Side-chain swaps in a minibinder against a KstR2 C-terminal domain-containing protein

The target was an HTH-type transcriptional repressor KstR2 C-terminal domain-containing protein from Actinomycetes.

Target sequence: MSPAALYIHYKTKEELLHRISRIGHDKALEILRTAARREGSARERLADAVSSFVRWHAGRRTTARVVQYELDALGPEARAEIVALRRQVDAEVRGIIEDGVASGEFDVLDVQGTTLAVLSLCIDVARWFSVDGPRTPEEVGALYADLVLRMVAAGQPRA

Starting binder: NKISKPYKIIDKNGDELLIYEYDDGTIIAAFQDPEDPNLFVVFIASEDGSVLKEMTKEELEKLIQ

Predicted complex (target, then binder):
Amino acid sequence: MSPAALYIHYKTKEELLHRISRIGHDKALEILRTAARREGSARERLADAVSSFVRWHAGRRTTARVVQYELDALGPEARAEIVALRRQVDAEVRGIIEDGVASGEFDVLDVQGTTLAVLSLCIDVARWFSVDGPRTPEEVGALYADLVLRMVAAGQPRA
Amino acid sequence: NKISKPYKIIDKNGDELLIYEYDDGTIIAAFQDPEDPNLFVVFIASEDGSVLKEMTKEELEKLIQ
Repeated sequence: MSPAALYIHYKTKEELLHRISRIGHDKALEILRTAARREGSARERLADAVSSFVRWHAGRRTTARVVQYELDALGPEARAEIVALRRQVDAEVRGIIEDGVASGEFDVLDVQGTTLAVLSLCIDVARWFSVDGPRTPEEVGALYADLVLRMVAAGQPRA
Repeated sequence: NKISKPYKIIDKNGDELLIYEYDDGTIIAAFQDPEDPNLFVVFIASEDGSVLKEMTKEELEKLIQ
């Protein structure tokens, strides 16, 4: 293979899709980590995580759809790397939910299952969102944050 | 003073991807949105690094000129 400058000369669609998928997942992880590590209650952090993640999926919906459409084209090593990134994304949201359960802000039946449901709701925005629709990415983000907080609410925070 | 030379790569399903390679080593690859033919995610890679941008067909055509 040629020197480093020539390594940008991609040979396969799979190689390009792997790079694109990596960039998208790294950004998703950065968004969720920023929200998870902000000061504030678990309620505030979860709302920020959901609204930001939804806004990203609405605003980067072509990236998300291309990666989802072409995911099966990745080879096993590239797919394993993407799966590992998705596990880290899961862990960031799960951590916020666990903090809220520990503080008494949240009362959920199944933390892992609730995390999956929240991620699924946010990610699916890329499939249906349209700039011609009635809501901006910000409005969908705010709506989904409110819905998720209702899903996890304990009724009263701890004293 | 940039001159693009498009080339094609073909995936396992026979689908073509057109790549624009410039004389400075920059490449531009565009993936069409599967649900909106006017939208693309565009991968731009150069010696300085790589970036993803989402753009319309018109914006892409302007970029690759």

All structures and binding outcomes here were predicted from models of the binder with its target, and none was measured.

1. The first variant combined I19R and A29E, on binder strands 2 and 3. The starting design, the first reference, had no reliable docking position, so neither old residue had assignable contacts. Predicted binding was essentially unchanged. The new arginine lay against target Y7, while E29 touched target L16 and formed a salt bridge with target R19. The arginine also sat near the like charge of target K11, which may have offset any benefit. Neither swap was kept.

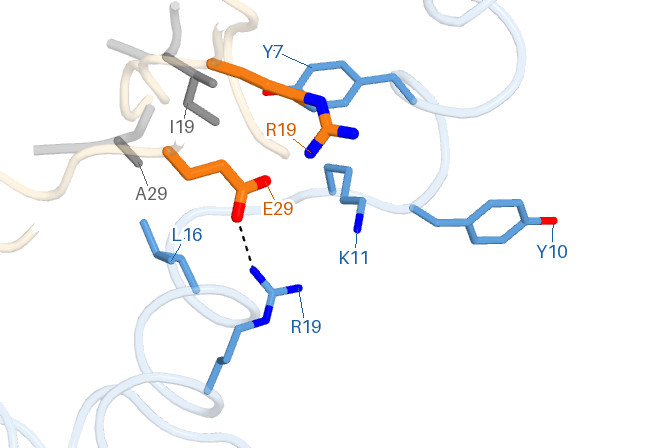
Binder swaps A29E and I19R near target Y7, Y10, K11, L16 and R19, with old side chains gray, new ones orange and target residues blue. These views use one predicted model apiece and draw its polar contacts as dashes; only those that persist from model to model count as bonds in the text.

2. S46D put an acid in a binder loop, replacing a serine with no known partner. Computed binding stayed about level. The complex remained too uncertain to assign contacts to D46, and the swap was dropped.

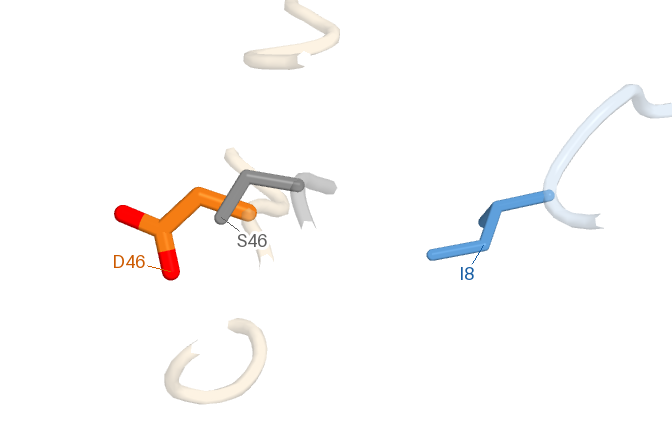
Binder swap S46D with target I8.

3. E35P replaced a loop glutamate, also without defined contacts. This variant was predicted to bind worse and still lacked a dependable pose. Proline restricts the backbone and may have suited the loop poorly, but no contacts were available to support that explanation.

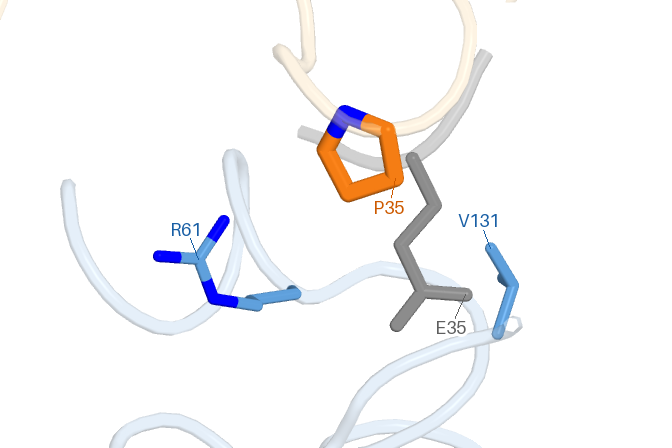
Binder swap E35P with target R61 and V131, the old binder laid onto the new pose.

4. D36E lengthened the next loop residue, whose partners were likewise unknown, while keeping its charge. It made little difference to predicted binding. Docking stayed unresolved, and the starting design remained the reference.

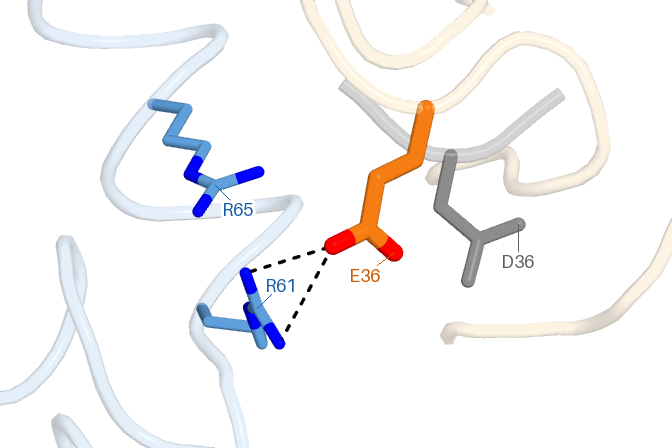
Binder swap D36E with target R61 and R65.

5. S50E replaced a serine on binder strand 5 that had no established contacts. Computed binding went up. The complex now had a credible pose, with E50 hydrogen-bonding to target Y10 and both packing against and forming a salt bridge with target R19. Glutamate probably supplied the reach and charge needed to anchor the strand beside that helix. This variant became the reference.

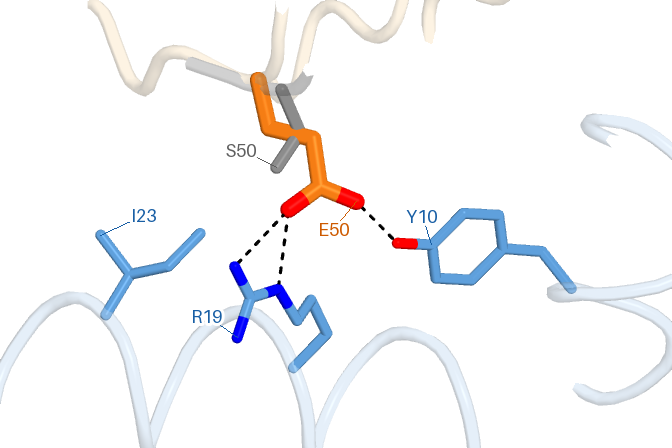
Binder swap S50E with target Y10, R19 and I23.

6. E50A cut the same binder residue, which contacted target Y10 and R19, down to a methyl group. Predicted binding was reduced, and the pose became uncertain again. Alanine can form neither the salt bridge nor the side-chain hydrogen bond, consistent with the acid acting as an anchor. E50 stayed.

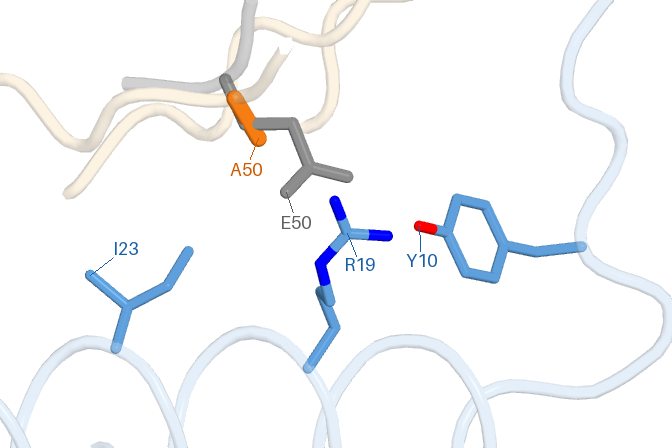
Binder swap E50A with target Y10, R19 and I23.

7. I19F placed an aromatic ring on binder strand 2, where isoleucine only grazed target L16. The modelled interface was about as good as before. F19 merely brushed target Y10 and L16, apparently too peripheral for its extra surface to help. The reference was retained.

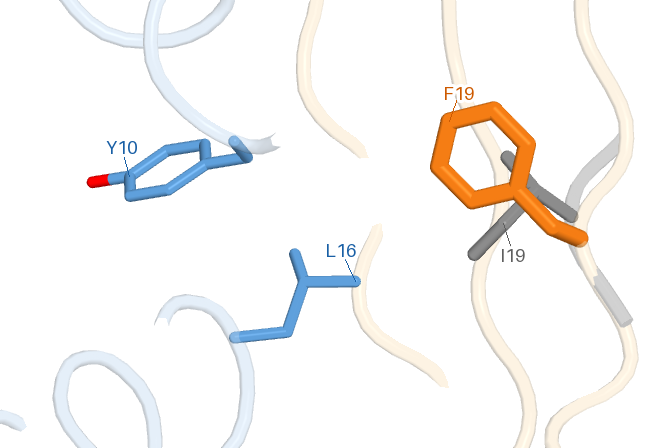
Binder swap I19F with target Y10 and L16.

8. This variant paired F31Y with E54D. On binder strand 3, F31 rested against target K13, L16, L17, I20 and V66. On strand 5, E54 lay against target R60 and T62, hydrogen-bonding to the backbone of T62 and T63 and to the T63 side chain. The modelled interface improved. Y31 kept the ring's packing and added a hydrogen bond to target E70, while D54 kept the glutamate's contacts and also bonded to the backbone of target R61. Elsewhere, binder I9 left target T12 and K13, D11 traded its salt bridge with K13 for a backbone hydrogen bond and contact with T12, and D15 settled against K13. Either swap could have contributed, and both entered the reference.

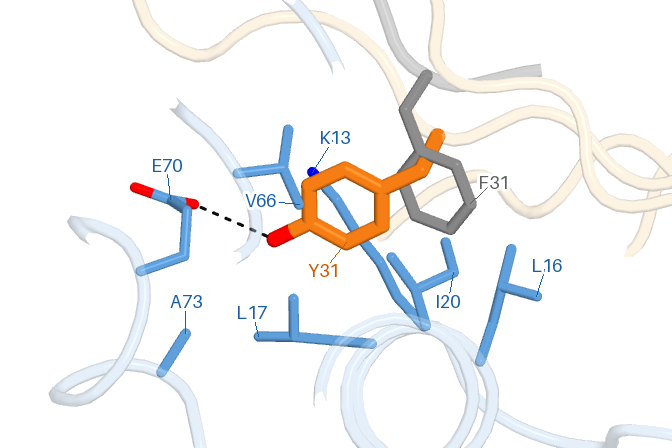
Binder swap F31Y with target K13, L16, L17, I20, V66, E70 and A73.

9. K12E and Y31F were made together. Binder K12, in a loop, touched target T12, and Y31 sat in its largely hydrophobic patch, bonded to target E70. Computed binding went down. E12 found no lasting partner, and F31 lost both the E70 bond and contact with target K13. The pose shifted, with binder D11 and D15 losing their hold on target T12 and K13. New contacts, including a hydrogen bond from binder D33 to target T62, apparently did not compensate. The loss could not be assigned to one swap, and both were discarded.

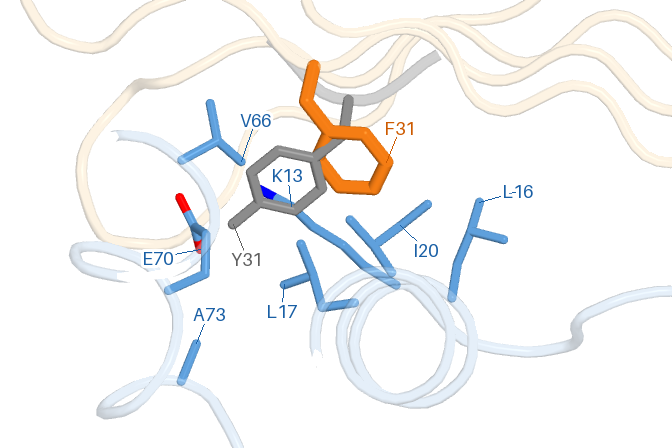
Binder swap Y31F with target K13, L16, L17, I20, V66, E70 and A73.

10. A29G removed the methyl group with which this strand 3 residue touched target L16. The variant was predicted to bind better. G29 hardly reached L16, binder Y31 also lost contact with it, and binder L17 moved from target Y10 to K11. The extra room may have let the sheet settle differently, though the contacts did not clearly explain the gain. G29 joined the reference.

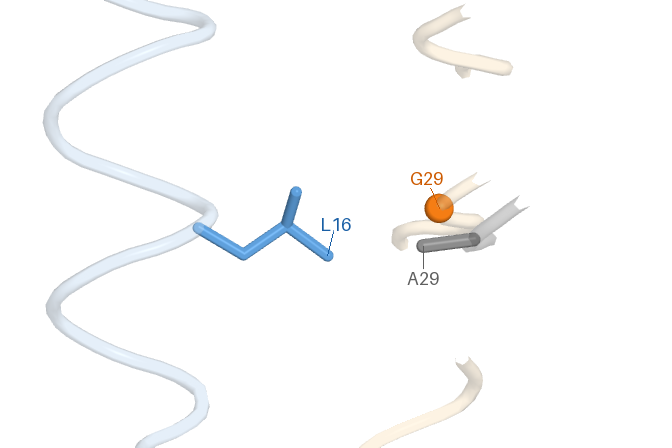
Binder swap A29G with target L16.

11. P34R replaced a binder loop proline that rested on target E70. Predicted binding held roughly steady. R34 kept that contact and formed salt bridges with target E70 and D72, while binder D33 lost its packing on target T62. Exposed charge pairs often contribute little, and any gain may have been spent on a more flexible loop. P34 stayed.

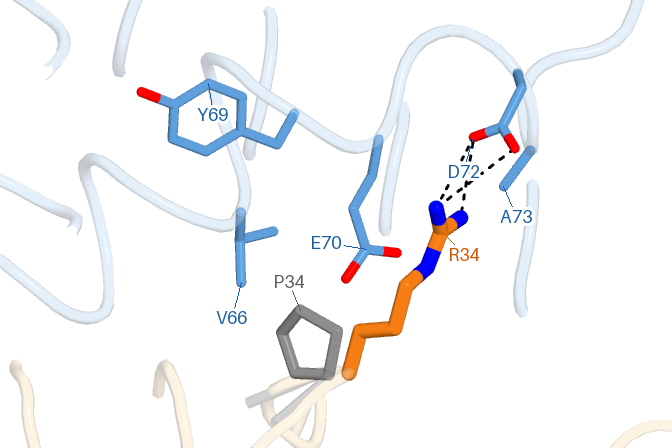
Binder swap P34R with target V66, Y69, E70, D72 and A73.

12. I19F was applied to the current reference, in which binder I19 had no persistent target contact. The modelled interface deteriorated. F19 only skimmed target Y10, while binder K12 lost target T12 and binder L17 lost target K11. The ring again gained little packing, and in this background it seemed to disturb nearby contacts. It was not kept.

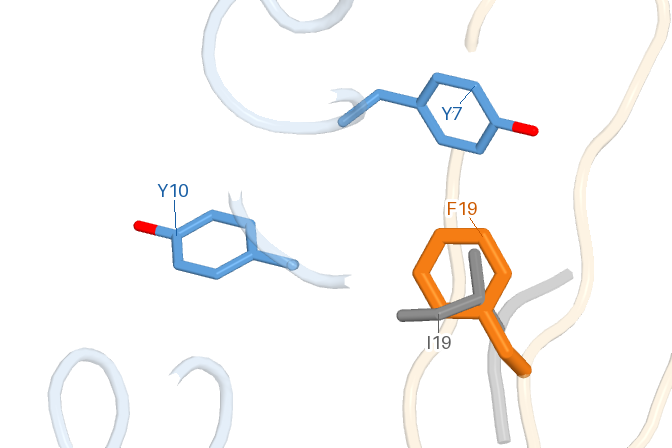
Binder swap I19F with target Y7 and Y10.

13. I19F was next combined with K53E. Binder I19 had no regular partner, and K53, on strand 5, lightly touched target R60 and T63. The pair was expected to reduce affinity. F19 and Y31 now packed against target L16 and binder I27 reached target Y7, but binder D15 lost target K13. E53 remained marginal, forming no salt bridge with target R60. Since I19F alone had already lowered predicted binding, the effect of K53E was unclear. Both were dropped.

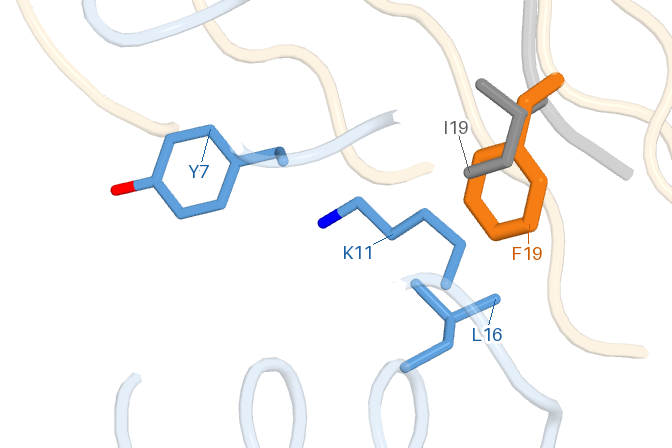
Binder swap I19F with target Y7, K11 and L16.

14. Y31F was made on its own. Binder Y31 contacted target K13, L17, I20, V66 and E70, with a hydrogen bond to the last. Computed binding fell sharply. F31 kept the other partners but lost E70 entirely. Binder K12 and L17 also let go of target T12 and K11, although new contacts appeared, including a hydrogen bond from binder E21 to target H9. Only the hydroxyl had been removed, suggesting that its bond to E70 helped hold the ring and the surrounding interface in place. Y31 stayed.

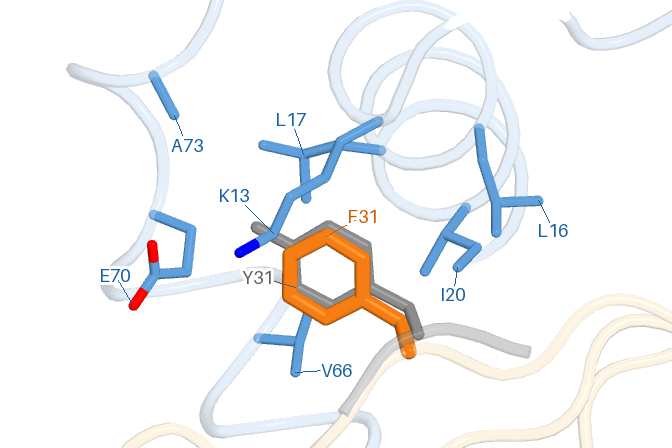
Binder swap Y31F with target K13, L16, L17, I20, V66, E70 and A73.

15. S46D was repeated on the current reference, where the loop serine made no sustained contact with the target. This time predicted binding was reduced. D46 did not engage the target either, so direct contacts offered no explanation. The serine was retained.

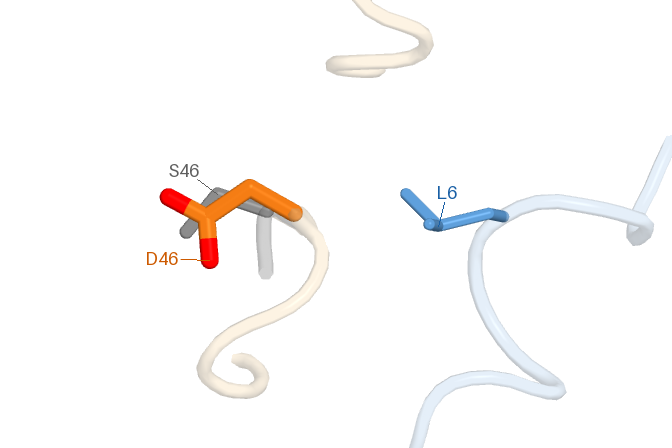
Binder swap S46D with target L6.

16. L52H altered a strand 5 leucine that nestled against target I20, I23 and T63 while its backbone hydrogen-bonded to target R60. The variant was predicted to bind far worse, and its docking could no longer be trusted. A polar, flat imidazole was probably a poor substitute for leucine against the two isoleucines. L52 stayed.

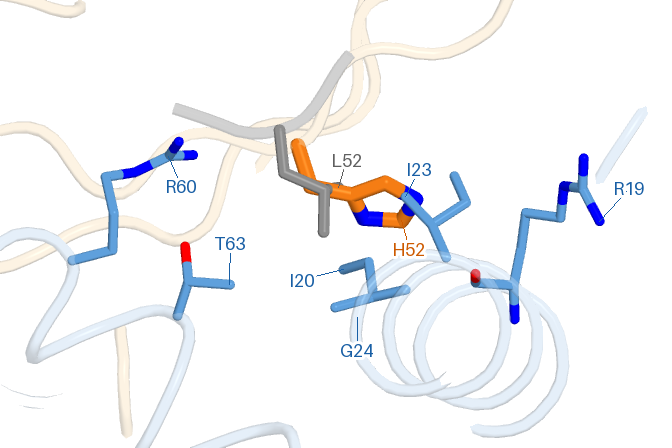
Binder swap L52H with target R19, I20, I23, G24, R60 and T63, the variant laid onto the earlier design's pose.

17. E50W replaced the binder glutamate that paired with target R19 and lay against target I23. The modelled interface deteriorated severely, leaving no reliable pose. Serine, alanine and tryptophan had all fared worse than glutamate here, suggesting that the site needed a negative charge that neither small nor bulky neutral residues could replace. The reference stood.

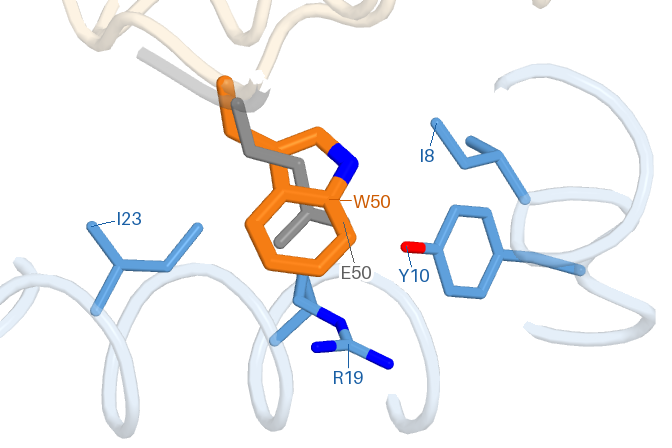
Binder swap E50W with target I8, Y10, R19 and I23.

The best design was the variant from trial 10, carrying A29G, F31Y, S50E and E54D. It had a confidently modelled interface and was predicted to bind far better than the start.

Final binder: NKISKPYKIIDKNGDELLIYEYDDGTIIGAYQDPEDPNLFVVFIASEDGEVLKDMTKEELEKLIQ

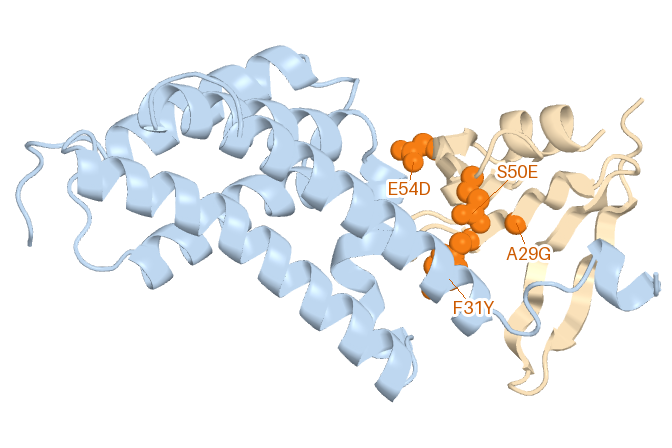
The final complex, with the target pale blue, the binder pale orange and side chains that differ from the start as orange spheres.

Against this target, the predictions favored a binder sheet that covered a hydrophobic helical surface and was secured by polar anchors. The best-supported choices were glutamate at binder position 50, paired with target R19; tyrosine at 31, packed on target L17, I20 and V66 and bonded to E70; and leucine at 52, against target I20 and I23. Glycine was also preferred to alanine at 29, beside target L16.

Other contacts were not tested in isolation. Binder V41 and F43 extended the hydrophobic face, D54 hydrogen-bonded to the target backbone from R61 to T63, and D33 paired with target R65. Binder D11, K12, D15 and L17 held the target's K11 to K13 stretch.

The predictions argued against removing the charge at binder position 50 or the hydroxyl at 31, and against histidine at 52. Phenylalanine at 19, aspartate at 46, proline at 35 and added salt bridges from 34 brought no computed benefit, and all but the last lowered predicted binding in at least one background.